Side-chain replacements in a minibinder designed against a Brachyspira SMI1/KNR4 family protein

The target is an SMI1/KNR4 family protein from Brachyspira, or possibly one domain of it, with the sequence: MNKLKQKLIELNIYKDRNVTDNDIKEIEEKLSIKLHNSLKDYLKSIGLFSYEDKEFFGLGVKGYKNMIKATSEERELNDNFPKDSVVLQNVGVDGLLVLVNTKGEVIEWTPSGHNKIISNNLEEFLLNELK

The starting design is a minibinder of 65 residues: MSELRRMERETAIIFDAVQARIVELEYSPPGENDEEDDALLVRLGAMRRPLARILMALREAIAAA

The site on the target is made largely of loops and has two contrasting parts. One is basic: the loop from Gly60 to Asn66, which carries Val61, Lys62, Tyr64 and Lys65, together with Lys15, Arg17 and the helical Lys69. The other is an acidic patch formed by Glu52, Asp53 and Glu55. The binder meets the basic part with the end of its first helix, the connecting loop and the start of its second helix, and meets the acidic patch farther along that second helix. All structures and outcomes described here are computed, and no affinity has been measured. Each variant is made from, and compared with, the best design so far, called the working design.

The first variant is Asp38Glu, in the binder's second helix, where the aspartate rests against target Lys69 and forms a salt bridge with it. The predicted verdict for binding is no change. Glutamate keeps both interactions and also reaches target Gly63, while binder Arg53 gains a hydrogen bond to the backbone of target Val91. A flexible lysine can probably pair with an acid of either length. Asp38 is retained.

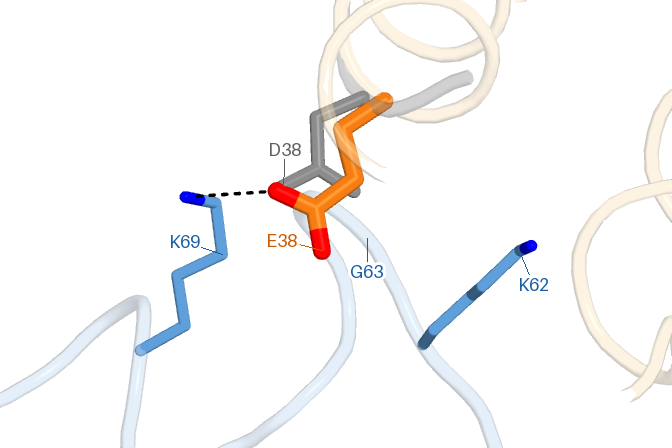
Asp38Glu beside Lys62, Gly63 and Lys69, with the old side chain in gray, the new one in orange and target residues in blue. Here and below, any dashes link polar atoms that lie close in one sampled model; the text follows the consensus of the predictions, so the two can differ.

Arg48Leu replaces a second-helix arginine that hydrogen-bonds to the backbone of target Glu52 and lies against Glu55. The complex is predicted to form far less readily, and no reliable binding arrangement emerges. Leucine has neither a positive charge nor a side-chain hydrogen-bond donor, so it is probably a poor partner for the acidic patch. The arginine stays.

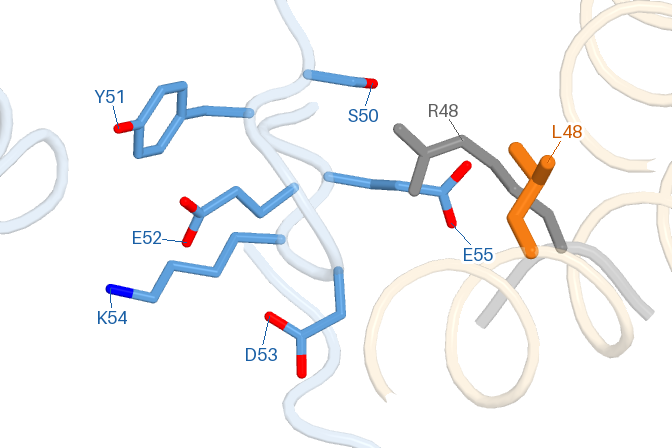
Arg48Leu and the target segment from Ser50 to Glu55.

Ser28Asn alters a residue of the binder's loop that hydrogen-bonds to target Lys62. The change is predicted to be neutral for binding. Asparagine only grazes the lysine, which suggests that the original bond contributes little. The variant is not adopted.

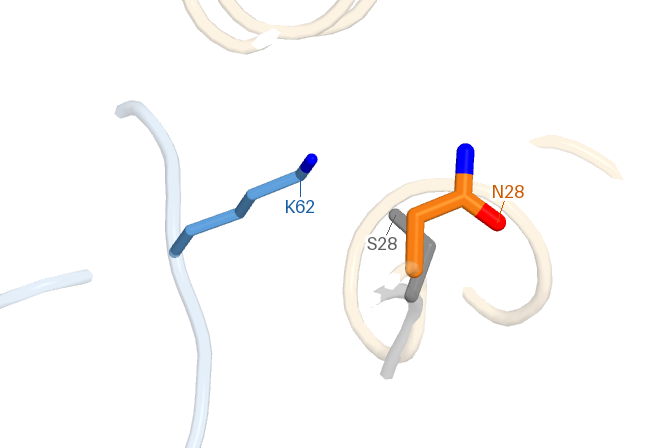
Ser28Asn next to target Lys62.

Leu41Val shortens a second-helix side chain that sits against target Tyr64. For modelled binding this is highly detrimental, and the binder finds no dependable placement. Both residues are hydrophobic, so reach and shape are the likely explanation: valine branches close to the backbone, may fall short of the tyrosine, and is less suited to a helix. Leu41 is kept.

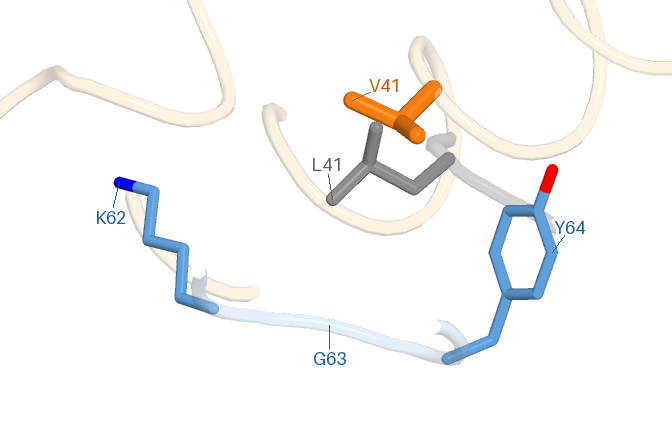
Leu41Val with target Lys62, Gly63 and Tyr64.

The next variant combines Val23Glu, Glu26Gln and Val42Glu. Val23, in the first helix, has no lasting target contact, and Val42, in the second, only brushes Tyr64. Glu26, at the end of the first helix, lies against target Val61, shares a main-chain hydrogen bond with Lys62 and forms a salt bridge with Lys65. The model suggests that this variant may well bind more tightly, and it becomes the working design.

Gln26 preserves the Val61 and Lys62 contacts and now hydrogen-bonds to Lys65, while neither new glutamate engages the target more than its predecessor did. Binder Tyr27 settles against Val61, and binder Arg53 bonds to the Val91 backbone. Greater negative charge near the basic part of the site may help, but the credit cannot be divided among the replacements.

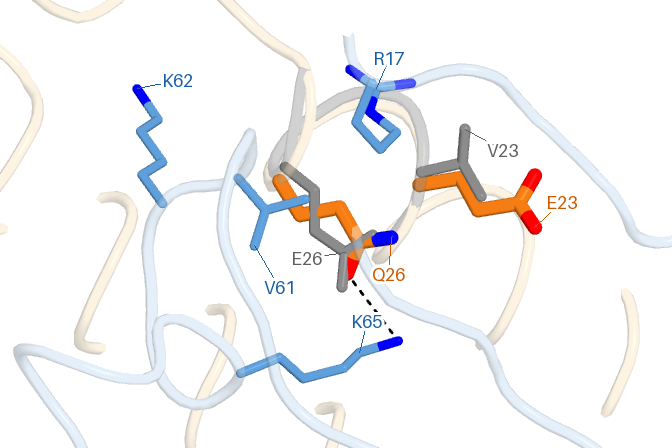
Glu26Gln and Val23Glu with target Arg17, Val61, Lys62 and Lys65.

Arg48Gln returns to the binder arginine, which in the working design adds a salt bridge with target Glu55 to its earlier contacts. With this replacement, the binder is expected to bind much less tightly. Glutamine keeps the hydrogen bond to the Glu52 backbone but loses Glu55. Binder Arg49 takes up the salt bridge and leaves target Gly92, without rescuing the design. Together with the leucine result, this implies that a long, positively charged side chain matters here and that a hydrogen bond alone is insufficient. The arginine again stays.

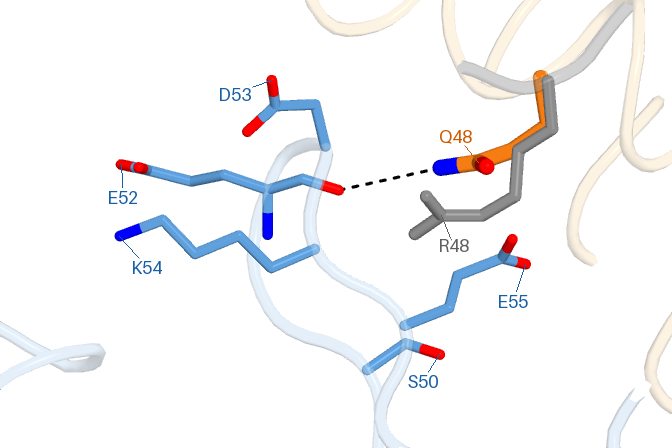
Arg48Gln among target Ser50, Glu52, Asp53, Lys54 and Glu55.

Tyr27Glu, Leu41Gln and Gly45Tyr are introduced together. The loop residue Tyr27 lies against target Arg17 and Val61, Leu41 now contacts both Lys62 and Tyr64, and Gly45, in the second helix, is marginally in contact with Tyr64. The computed verdict is severe impairment, with no trustworthy model of the complex. Two packing side chains become more polar, and a large ring occupies a position where there may be little room. Any of these could be responsible, and none is carried forward.

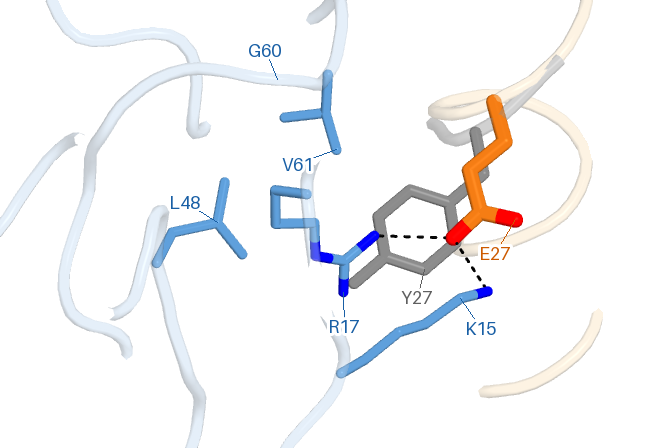
Tyr27Glu with target Lys15, Arg17, Leu48, Gly60 and Val61.

Another variant carries Gln26Tyr, Asp34Tyr and Met56Asn. Gln26 contacts target Val61, Lys62 and Lys65, the loop residue Asp34 forms a salt bridge with Lys62, and Met56, in the second helix, lies across Glu52 and Asp53. This complex is expected to form much less readily, and the variant is set aside.

Tyr26 still reaches Val61 and Lys65 but lacks the main-chain bond to Lys62. Tyr34 makes no persistent contact, and Asn56 touches only Glu52. Binder Pro29 and Asp38 also lose hydrogen bonds to the target's Lys62 loop. New contacts, including a salt bridge from binder Glu23 to Arg17, apparently cannot make up for the disrupted hold on that loop.

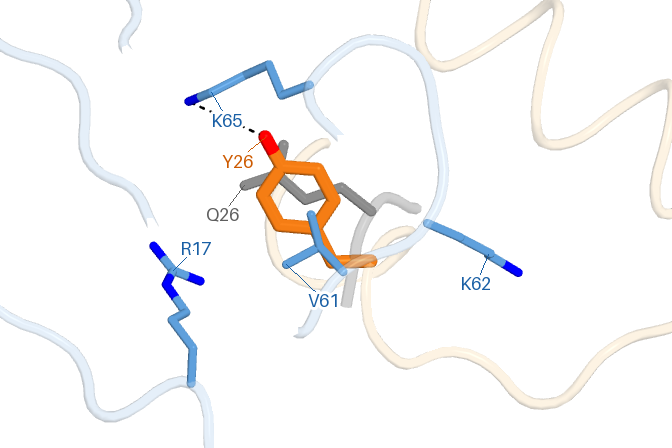
Gln26Tyr with target Arg17, Val61, Lys62 and Lys65.

Tyr27Phe, Asp34His and Arg49Glu affect both parts of the site. Tyr27 contacts target Arg17 and Val61, Asp34 pairs with Lys62, and Arg49, in the second helix, bonds to the Asn90 backbone and lies against Val91 and Gly92. The combination is predicted to hurt binding greatly and is not kept. Phenylalanine preserves the ring's packing, but His34 loses the salt bridge and Glu49 brings a negative charge close to target Asp53. Binder Asp37 and Asp38 lose contacts as well. The changes of charge are the likelier causes, although neither is tested alone.

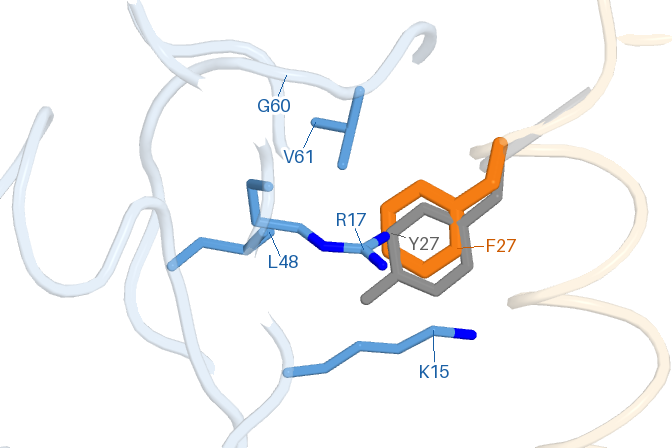
Tyr27Phe near target Lys15, Arg17, Gly60 and Val61.

Ile22Met, Asp34Glu and Leu41Gln form the next variant. Ile22, in the first helix, lightly touches target Tyr64 and Lys65, Asp34 pairs with Lys62, and Leu41 rests on Lys62 and Tyr64. For predicted binding the set is strongly detrimental, so the working design stands.

Met22, Gln41 and binder Glu42 all pack against Tyr64, and Ser28 gains a backbone hydrogen bond to Lys62. However, Gln41 leaves that lysine, Glu34 scarcely reaches it, and Asp37 loses both its packing and its salt bridge there. Gln26 also loses its bond to Lys65. Extra contact with Tyr64 seems a poor exchange for the side chains surrounding Lys62.

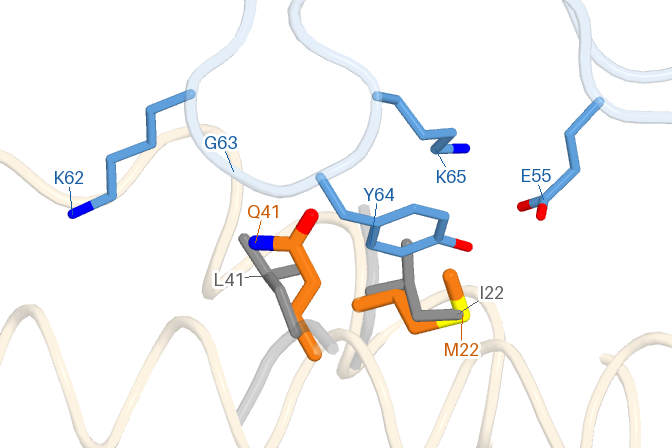
Leu41Gln and Ile22Met with target Glu55 and the segment from Lys62 to Lys65.

Asp38Ala, Leu41Tyr and Arg48Gln all fall in the second helix. Asp38 pairs with target Lys69 and bonds to the Gly63 backbone, Leu41 contacts Lys62 and Tyr64, and Arg48 engages Glu52 and Glu55. By prediction, this variant may well bind far less tightly, and it yields no convincing complex. Arg48Gln is already very damaging alone, so little can be learned about the other two replacements. All three are discarded.

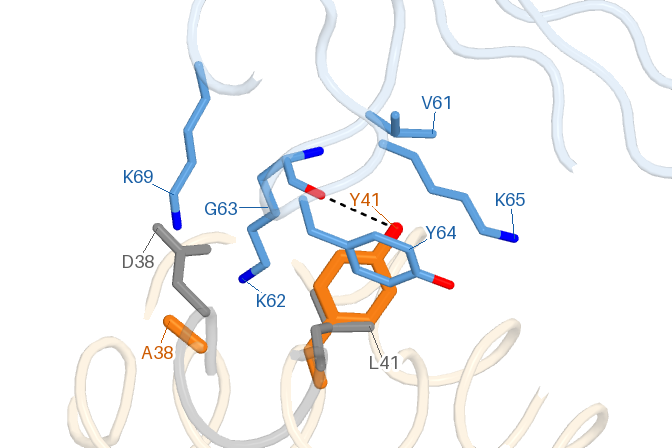
Leu41Tyr and Asp38Ala with target Lys62, Gly63, Tyr64 and Lys69.

Glu24Arg, Pro30Ser and Pro50Ser lie in the first helix, the loop and the second helix, respectively. Glu24 and Pro50 have no sustained target contact, and Pro30 just touches Lys62. With these replacements, the binder is expected to bind more tightly, and the variant becomes the working design.

The new residues make no additional contacts themselves. Elsewhere, binder Glu23 forms a salt bridge with Arg17, Glu42 packs against Tyr64, and Tyr27 exchanges Arg17 and Val61 for a hydrogen bond to Asn18. Asp38 loses its bond to Gly63. The effect appears indirect: removing prolines may relax the loop and regularize the helix, though no single replacement can be credited.

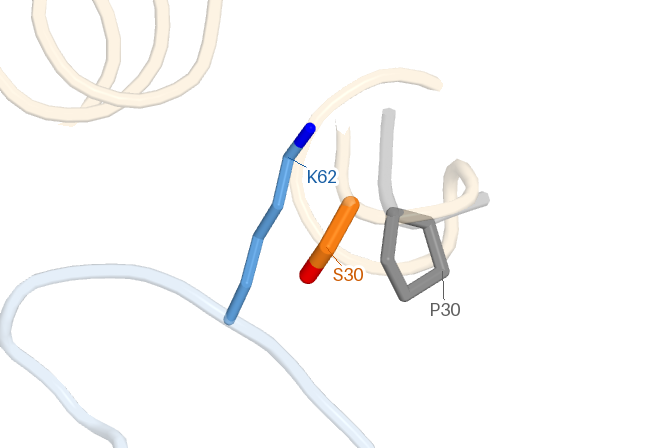
Pro30Ser beside target Lys62.

Asn33Ser changes a loop residue that has no stable contact with the target. The predicted verdict is improvement, and the replacement is carried forward. Ser33 packs against target Lys62, and the binder's loop adopts a different set of contacts. Ser28 now lies against Val61 and Lys62 and makes a main-chain hydrogen bond with Gly60, while the earlier bonds from Ser28 and Pro29 to Lys62, and from Tyr27 to Asn18, disappear. The smaller side chain probably lets the two loops fit more closely.

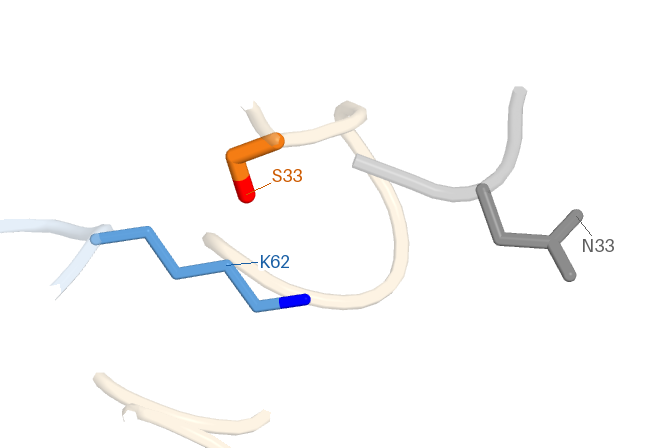
Asn33Ser beside target Lys62, with the old binder superimposed on the new pose.

Glu32Leu replaces the neighboring loop residue, which is only in slight contact with target Lys62. The modelled complex forms less readily, and Glu32 is retained. Leu32 has no consistent target contact. Ser28 loses its bond to Gly60, and Gln26 loses its bond to Lys65 and its backbone pairing with Lys62, although Leu25 and Gln26 find other bonds to Lys62 and Glu23 touches Lys15. A hydrophobic residue in place of an acid may disturb the loop's shape or reduce its attraction to the nearby lysines.

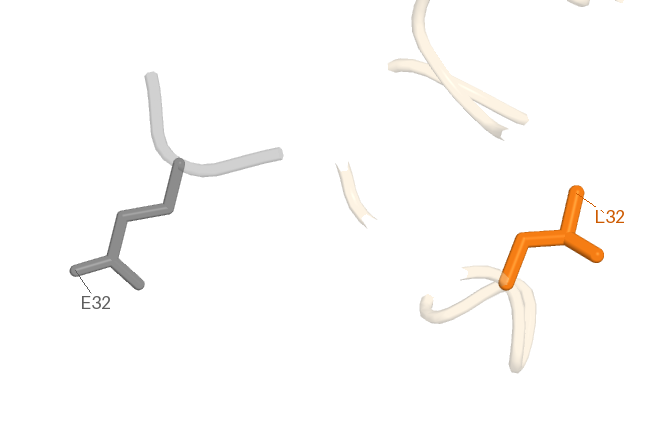
Glu32Leu, with the old binder superimposed on the new pose and no target residue near enough to be drawn.

Ile22Val, Glu23Leu and Ser28Asp are made together. Ile22 grazes target Lys65, Glu23 pairs with Arg17, and Ser28 has main-chain bonds to Gly60 and Val61 while lying against Val61 and Lys62. The change is predicted to hurt binding badly and is not adopted. Val22 remains peripheral, and Leu23 cannot form the salt bridge. Asp28 gains one with Lys62 but gives up the main-chain bonds and the Val61 contact. The new ion pair probably does not repay these combined losses.

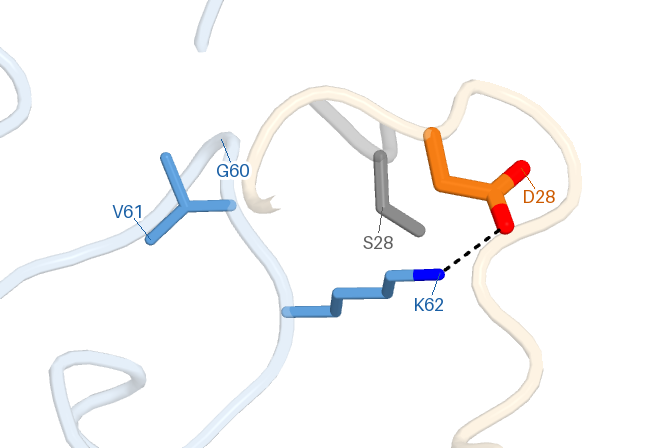
Ser28Asp with target Gly60, Val61 and Lys62.

Pro29Val, Leu41Ala and Arg53Asp span the interface. Pro29, in the loop, skims target Asp23 and Gly60, Leu41 rests on Lys62, and binder Arg53, in the second helix, packs and forms a salt bridge with target Asp53. For computed binding the combination is highly detrimental, leaving no reliable bound arrangement, and it is rejected. Alanine removes most of the leucine's packing surface, and the charge reversal would set one aspartate opposite another. Either could plausibly account for the result.

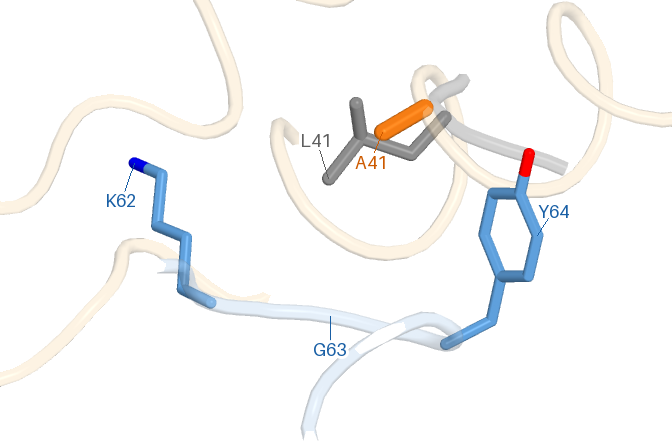
Leu41Ala with target Lys62, Gly63 and Tyr64.

The best design overall is therefore the one produced by Asn33Ser. It carries Val23Glu, Glu24Arg, Glu26Gln, Pro30Ser, Asn33Ser, Val42Glu and Pro50Ser, has a confidently modelled interface, and is predicted to bind far better than the starting design. Its sequence is: MSELRRMERETAIIFDAVQARIERLQYSPSGESDEEDDALLERLGAMRRSLARILMALREAIAAA

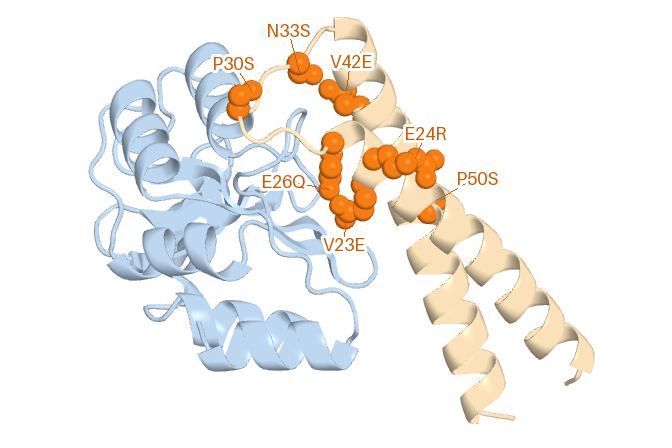
The whole final complex, with the target in pale blue, the binder in pale orange and the side chains that differ from the start as orange spheres.

At the basic part of the site, the predictions favor a binder that fits closely around target Lys62. Gln26 and Ser28 supply main-chain hydrogen bonds to the segment from Gly60 to Lys62, and Gln26 also bonds to Lys65. A small serine at position 33, Asp37 and Leu41 pack against the lysine. Acids suit the surrounding charges, with binder Glu23 facing Arg17, Asp37 facing Lys62, and either aspartate or glutamate at position 38 facing Lys69, while Glu42 rests on Tyr64. Leucine is favored at position 41, where every variant with a replacement fares much worse, although only valine is tested alone.

At the acidic patch, the predictions favor arginines at binder positions 48, 49 and 53, which in the final design engage the Glu52 backbone, Glu55 and Asp53, respectively, with Ala52 and Met56 packing alongside. The evidence is most direct for Arg48. The predictions argue against neutralizing that arginine, shortening Leu41 or putting leucine at position 32. Less directly, they argue against placing acids opposite the acidic patch and against trading backbone hydrogen bonds with the Lys62 loop for new side-chain contacts.